Target, the sulfur carrier protein CysO from Actinomycetes: MLRAIADDQTVLEVRGATITAVLDELRARYPALERRLRDESGALRRYVNFYVDGEECRRLSGADTPLSAATELMIIPSVAGG

Starting nanobody, numbered sequentially along the chain: QVQLVESGGGLVQAGGSLRLSCAASGRTFSTYAMGWFRQAQGKEREFVATISRGGGSTYYTNSVKGRFTISRDDATNTVYLQMNSLKPEDTAIYYCAAYRALRKTDGVKIITGFYWGQGTQVTVSS

This is the structural model for those sequences.
Amino acid sequence: MLRAIADDQTVLEVRGATITAVLDELRARYPALERRLRDESGALRRYVNFYVDGEECRRLSGADTPLSAATELMIIPSVAGG
Amino acid sequence: QVQLVESGGGLVQAGGSLRLSCAASGRTFSTYAMGWFRQAQGKEREFVATISRGGGSTYYTNSVKGRFTISRDDATNTVYLQMNSLKPEDTAIYYCAAYRALRKTDGVKIITGFYWGQGTQVTVSS
């Protein structure tokens, strides 16, 4: 689903120290993808899960969760809506 | 393209063990990182474990650390999830997943595209 709006890429490499910073950079390169991830207020969409090295970000610091080099951020749309 | 077929699910008593297998089609299996996700009835699909290309790195969700082990065999195009000390809360459909992994890293890897299997049911009774 998300792959089609990222030029068929399944993995992107993006600089950023937090989820917010990474998504801001993503917006500059793939605005249609970013719109699927955050709402108009800039909040993470409830039906999208963001895993930071295997842990969903709402169990961490949400959009402010710190990221490092080599962090794997897995973005999984929820089938059940949230 | 990759096709994934899970097997090994079933009914097991709490405290028991199961080993899930995921057979992948195609000669490019070694270029994928592999993972397991699960979805309990009425809940969203959640991450369980991943293993890098070549098997050098593994990650687990906290609730399964020490109990579950992911492994891969590139010669047979298969990824495994060994599940020990099973609890009723582990009951779910388990999905195998594949994604392409970059070898070079100089930033956060955003993984947006996954290939999914059909799932295998694991039921843990008390």

Every structure and binding effect described here was predicted by computation, not measured.

## Variant 1: Y99R/Y115E

For Y99R/Y115E, the model predicted weaker binding than for the starting design, which remained the template. In the binder's CDR3, Tyr99 and Tyr115 had hydrogen-bonded to target Glu72 and Arg3, respectively, and both bonds became salt bridges. However, binder Gly113 lost its backbone bond with target Thr10, and binder Trp116 left target Ile76. Charge pairs must pay for shedding water, and these apparently did not offset the losses.

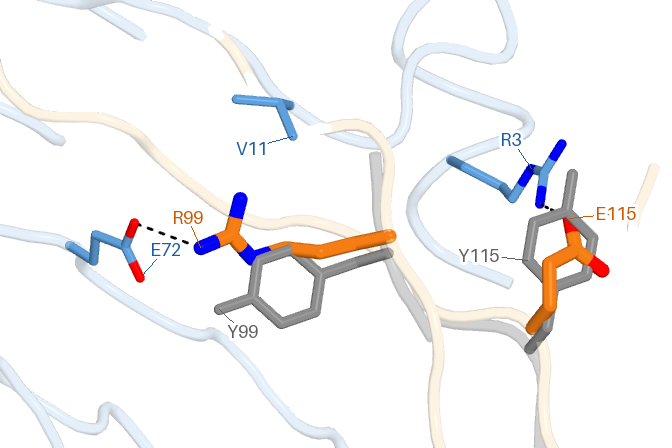
Y99R/Y115E with target Arg3, Val11 and Glu72, showing old side chains in gray, new ones in orange and target residues in blue. In every panel, a dashed line is a polar contact in that particular model; only those that persist from model to model count as bonds in the text.

## Variant 2: Y59F/D106R

The Y59F/D106R form was predicted to perform on a par with the template, which was kept. In CDR2, Phe59 packed against target Asp53 as tyrosine had, suggesting the hydroxyl mattered little. CDR3 position 106 kept its bond to target Glu13 despite the charge reversal, as befits a backbone contact. Binder Trp116 again left target Ile76, without evident cost.

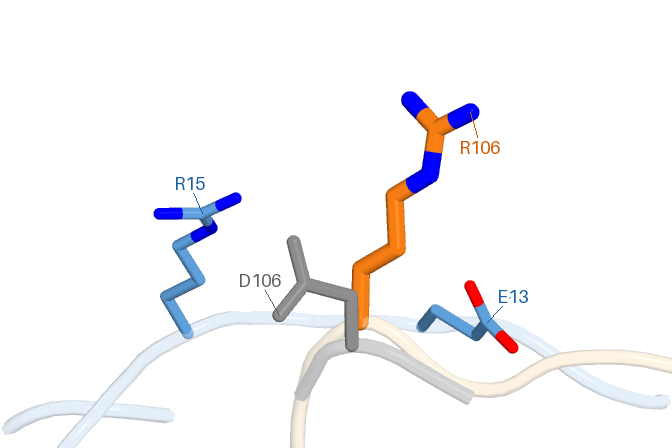
D106R beside target Glu13 and Arg15.

## Variant 3: T105I/K109Y

T105I/K109Y sharply reduced predicted binding and was dropped. In CDR3, Thr105 had only grazed target Glu13, whereas Lys109 had paired its backbone with target Thr71 and Leu73 and rested against Glu72. No reliable binding pose emerged. A rigid ring may fit poorly where flexible lysine lay, though either edit could have been responsible.

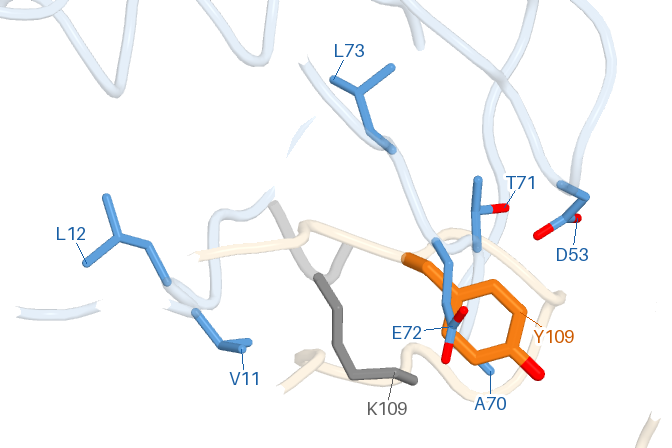
K109Y laid onto the template's pose, with target Val11, Asp53 and Ala70 to Leu73.

## Variant 4: D106S/Y115M

The calculation placed D106S/Y115M level with the template, so neither edit was retained. Binder Ser106 kept the backbone bond to target Glu13 and added another hydrogen bond to it, while framework Gln39 reached the backbone of target Gly81. Binder Met115 lost tyrosine's bond to target Arg3, and Trp116 came off target Ile76. Gains and losses may have cancelled.

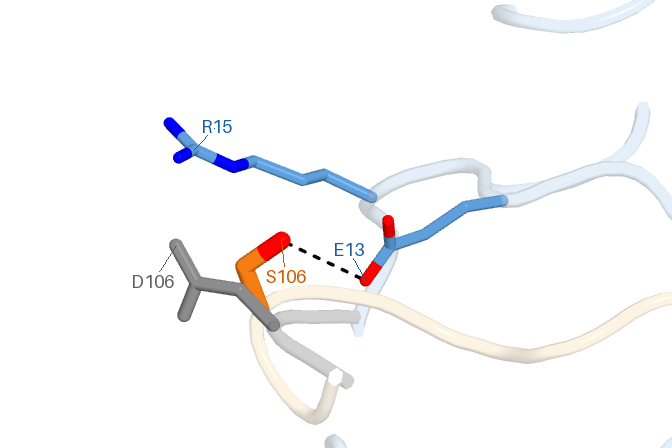
D106S next to target Glu13 and Arg15.

## Variant 5: T105I/F114Y

With T105I/F114Y, the binder was expected to bind worse, and the template stood. CDR3 Phe114 had packed against Met74 and Ile76 on a target strand, and the variant could not be placed with confidence. A hydroxyl could be costly on that nonpolar patch, but Ile105, shared with variant 3, was also a suspect.

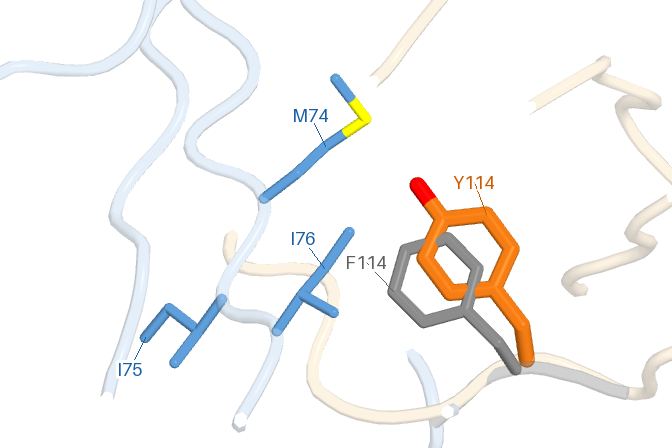
F114Y with target Met74, Ile75 and Ile76.

## Variant 6: D106T/T112G

Model output for D106T/T112G indicated impaired binding, and the pair was discarded. CDR3 Thr112 had hydrogen-bonded to the backbones of target Gln9 and Thr10, and the new pose was uncertain. Since binder position 106 had tolerated arginine and serine, the likelier cause was glycine, which removes the hydroxyl and loosens the chain.

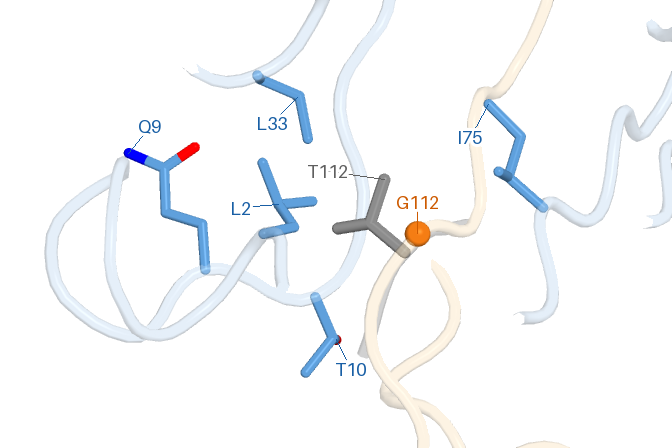
T112G among target Leu2, Gln9, Thr10, Leu33 and Ile75.

## Variant 7: V108I/G113P

The V108I/G113P form performed far worse than the template in the prediction and was set aside. Binder Val108 had paired its backbone with target Val14 and packed against Val22 and Leu67, while binder Gly113 had bonded to target Thr10. No dependable pose remained. Isoleucine may have crowded a snug site, or proline may have restricted the loop's path.

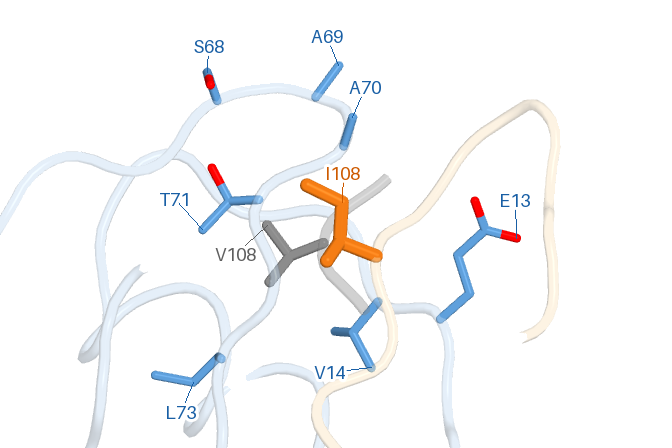
V108I overlaid on the template's pose, with target Glu13, Val14, Ser68 to Thr71 and Leu73.

## Variant 8: V108Y/I110R

V108Y/I110R greatly weakened predicted binding, leaving the template in place. Binder Ile110 had paired with the backbone of target Leu12 and nestled among Val14, Val22, Leu26 and Ile75. The model found no convincing arrangement for the variant. A charge in that hydrophobic cluster and a large ring at binder position 108 were both plausible causes.

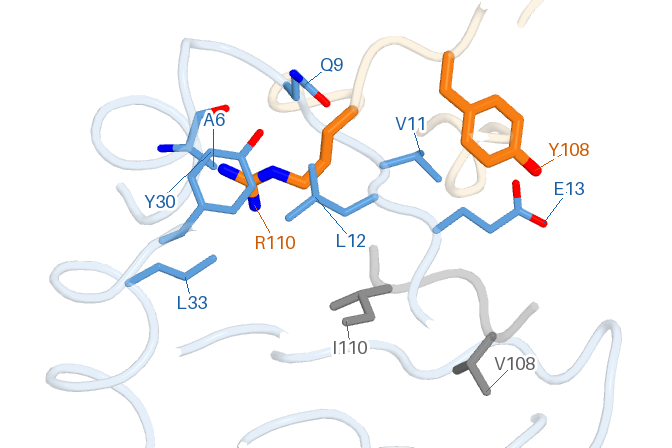
V108Y/I110R superimposed on the template's pose, near target Ala6, Val11, Leu12, Glu13, Tyr30 and Leu33.

## Variant 9: K109P/T112S

Computation put K109P/T112S far below the template, and it went no further. The binding mode was unresolved. Proline has no amide hydrogen, so it probably could not reproduce both backbone bonds from binder Lys109 to target Thr71 and Leu73. Binder Ser112 kept a hydroxyl but lacked threonine's methyl, a change not tested alone.

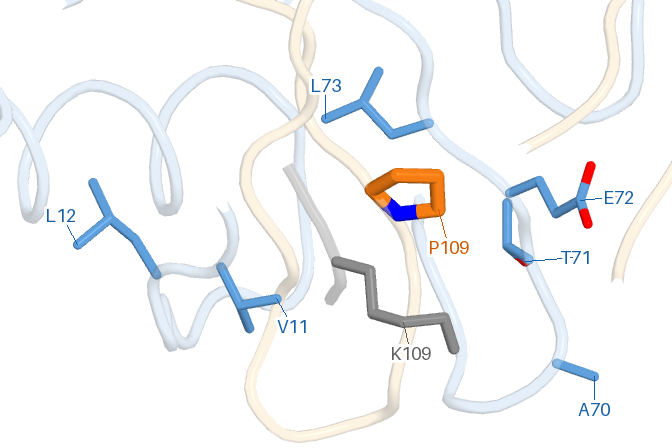
K109P with target Val11, Leu12 and Ala70 to Leu73.

## Variant 10: I111Y/G113N

I111Y/G113N made the binder much poorer by prediction and was not kept. CDR3 Ile111 had packed against target Val11 and Met74, with backbone bonds to Leu73 and Ile75. Without a trustworthy new pose, overcrowding by tyrosine was only an inference, and Asn113, at the binder's contact with target Thr10, may have contributed.

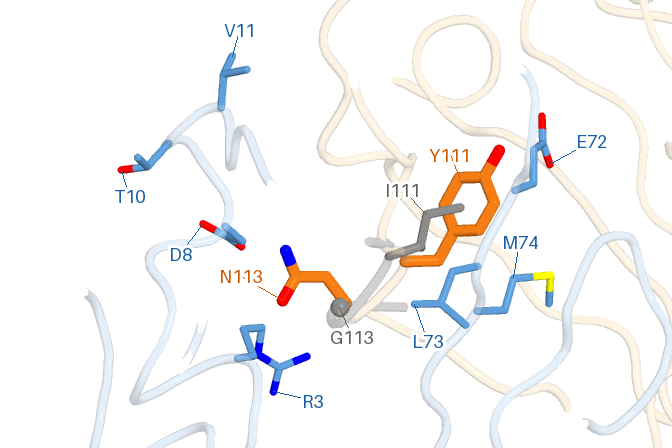
I111Y/G113N with target Arg3, Asp8, Thr10, Val11 and Glu72 to Met74.

## Variant 11: V108I/K109Y

The model reported severely impaired binding for V108I/K109Y, and the template was unchanged. No settled pose was obtained. Both edits had appeared in earlier losing pairs, and together they enlarged adjacent binder residues whose backbones bonded to target Val14, Thr71 and Leu73. This suggested limited room there, without singling out either edit.

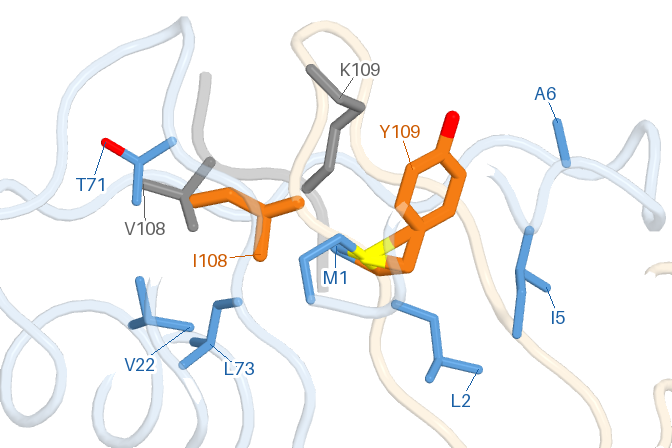
V108I/K109Y with target Met1, Leu2, Ile5, Ala6, Val22, Thr71 and Leu73.

## Variant 12: L102N/T112K

Against the target, L102N/T112K was predicted to do far worse than the template and was abandoned. Its placement was unreliable. Polar asparagine may have forfeited the packing of CDR3 Leu102 against target Val11. Long, charged Lys112 also seemed a poor substitute for the binder's compact threonine beside the backbone of target Gln9.

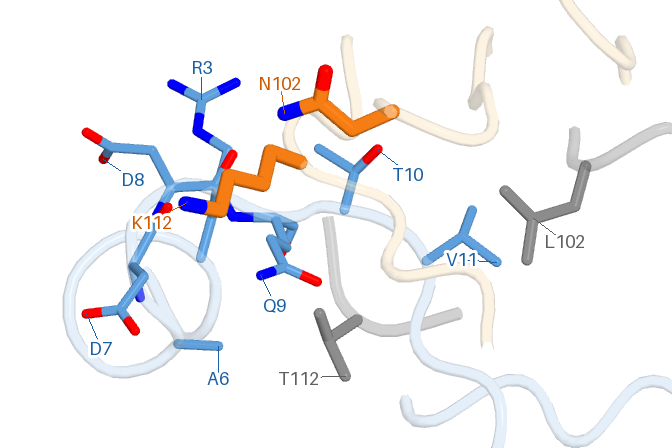
L102N/T112K laid onto the template's pose, with target Arg3 and Ala6 to Val11.

## Variant 13: K109Q/G113D

K109Q/G113D boosted predicted binding and became the template. Binder Gln109 kept the backbone bonds to target Thr71 and Leu73, though not the packing against Glu72. Binder Asp113 traded glycine's backbone bond with target Thr10 for packing against Thr10 and Arg3, plus a salt bridge to Arg3.

Nearby, binder Gly107 gained a backbone bond with target Ala70. Binder Thr112 gained packing against target Leu2 but lost its bond to Gln9, and binder Ile111 left target Val11. Slender glutamine plausibly preserved the backbone pairing while aspartate complemented the arginine, but their contributions were not separated.

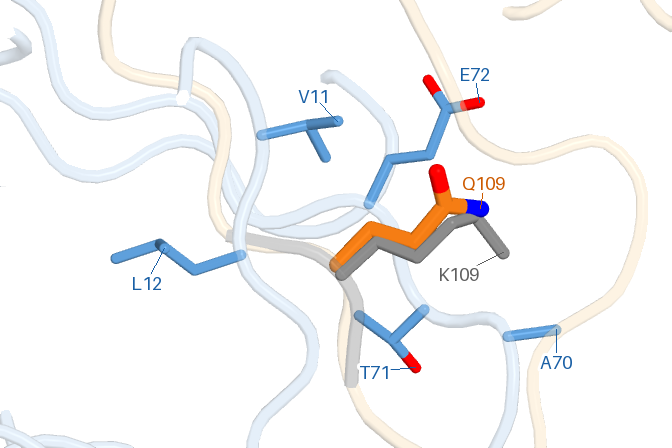
K109Q with target Val11, Leu12 and Ala70 to Glu72.

## Variant 14: T105G/Y115Q

T105G/Y115Q was computed to be level with the new template and was not adopted. Binder Thr105 had by now hydrogen-bonded to target Glu13 and packed against Glu13 and Ala70, whereas glycine merely brushed Glu13 and Ala69. Binder Tyr115 had only skimmed target Arg3, and glutamine made no lasting contact. Neither original side chain appeared essential.

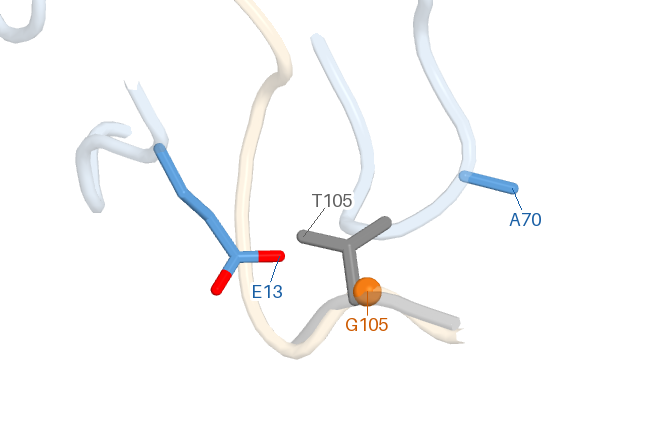
T105G beside target Glu13 and Ala70.

## Variant 15: L102W/Q109I

With L102W/Q109I, the binder was expected to bind far worse, so the template was retained. The model gave no credible pose. Tryptophan may have been too large for binder Leu102's place against target Val11. Alternatively, branched isoleucine at binder position 109 may have disturbed the pairing with target Thr71 and Leu73, which unbranched lysine and glutamine both allowed.

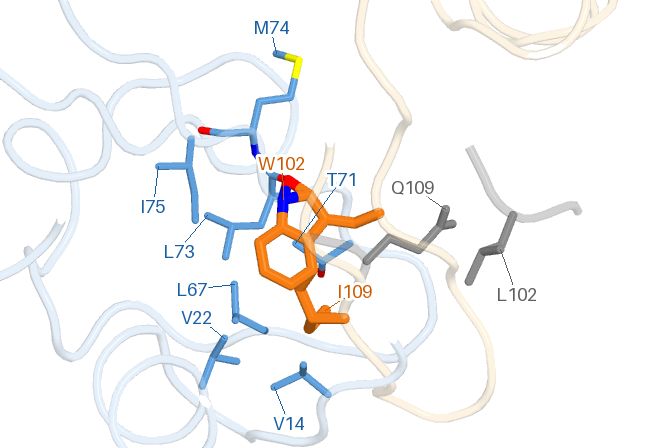
L102W/Q109I with target Val14, Val22, Leu67, Thr71 and Leu73 to Ile75.

## Variant 16: Y59S/Y115Q

Model output for Y59S/Y115Q showed improved binding, and both edits joined the template. Binder Tyr59 had packed against target Asp53, while serine only lightly touched Asp53 and Gly54. Binder Gln115 again made no persistent contact. Framework Thr61 gained hydrogen bonds to target Glu55 and the Gly54 backbone, and framework Arg45 regained a backbone bond to target Tyr51 seen in the starting design. Binder Ile111 and Asp113 lost packing against target Glu72 and Arg3, respectively.

Removing the ring at position 59 may have let the framework settle closer to this target loop. Y115Q had been part of a neutral pair, which pointed toward Y59S without isolating it.

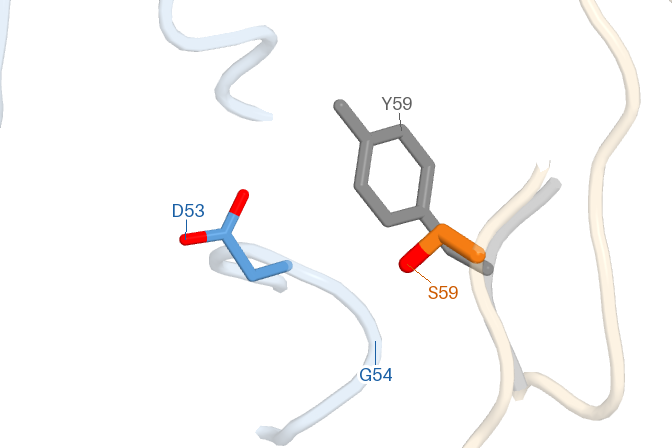
Y59S beside target Asp53 and Gly54.

## Variant 17: L102M/I111V

The L102M/I111V form was predicted to perform worse than the template and was dropped. Binder Met102 still packed against target Val11. Binder Val111 kept its backbone bonds and its contact with target Met74, but no longer reached Val11. The shorter side chain may have left a gap that new packing by binder Tyr99 and Arg100, against target Glu72 and Thr10, did not offset.

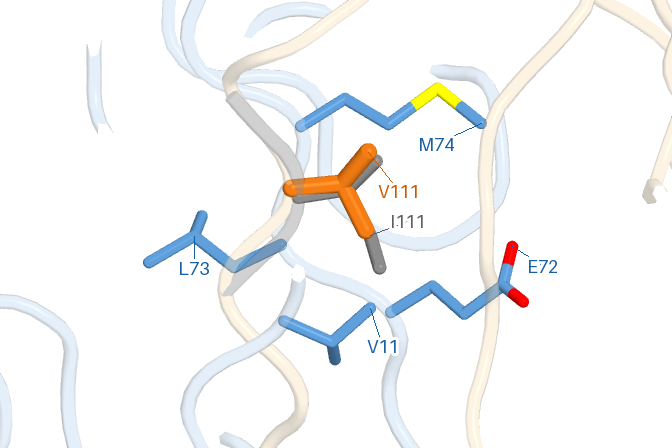
I111V with target Val11 and Glu72 to Met74.

## Variant 18: R100P/F114L

R100P/F114L cut predicted binding heavily and was not carried forward. CDR3 Pro100 packed against target Thr10, which arginine had hardly touched, and binder Ile111 regained target Glu72. However, binder Leu114 reached only target Ile76, where phenylalanine had also covered Met74. Binder Thr50 left Met74 too, and Thr61 lost its bonds to target Gly54 and Glu55. The smaller side chain or the stiffer loop may have shifted the binder.

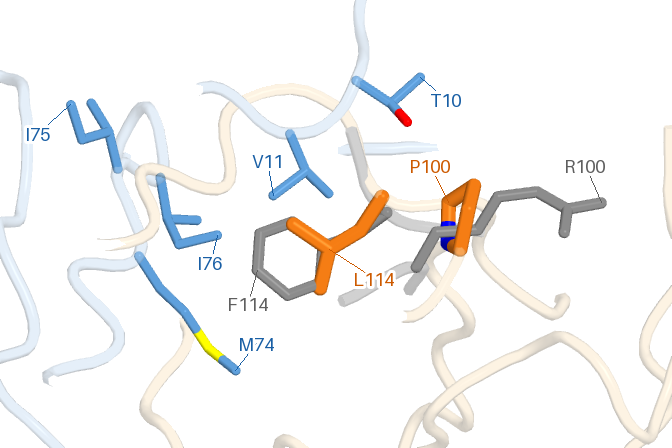
R100P/F114L with target Thr10, Val11 and Met74 to Ile76.

## The resulting design

The best design was variant 16, carrying Y59S/K109Q/G113D/Y115Q. It was predicted to bind far better than the starting nanobody, with moderate confidence in its interface.

Final sequence: QVQLVESGGGLVQAGGSLRLSCAASGRTFSTYAMGWFRQAQGKEREFVATISRGGGSTSYTNSVKGRFTISRDDATNTVYLQMNSLKPEDTAIYYCAAYRALRKTDGVQIITDFQWGQGTQVTVSS

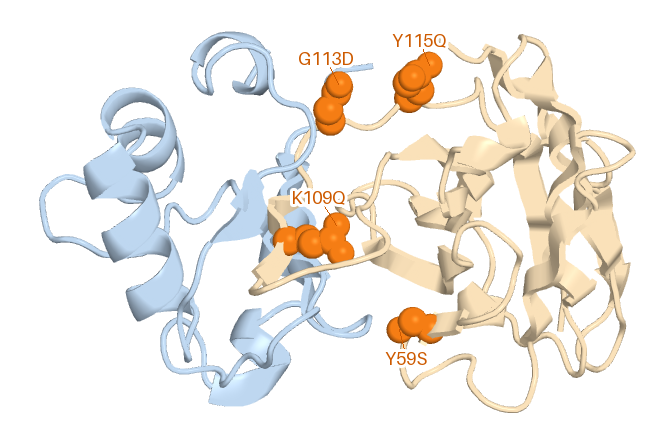
The final complex, with the target in pale blue, the binder in pale orange and side chains that differ from the start as orange spheres.

## What CysO wants from a binder

The predictions favored a CDR3 whose residues 108 to 111 paired their backbone with two target segments, Leu12 to Val14 and Thr71 to Ile75. Aliphatic Val108, Ile110 and Ile111 suited the surrounding hydrophobic residues, with unbranched glutamine or lysine at binder position 109. Binder Leu102 covered target Val11, Thr112 lay against target Ile75, and Phe114 spanned target Met74 and Ile76, backed by framework Phe37, Phe47 and Trp116.

At the edges, the predictions favored small Ser59, with binder Thr61 and Asn62 bonding to target Glu55. Aspartate was accommodated at binder position 113, although its salt bridge to target Arg3 did not persist in the final model. Binder positions 106 and 115 accepted several side chains.

Since all edits came in pairs, the cautions are inferences. The predictions argued against proline or added bulk at binder positions 108 to 111, a charge at 110, smaller side chains at 111 or 114, and replacing Thr112.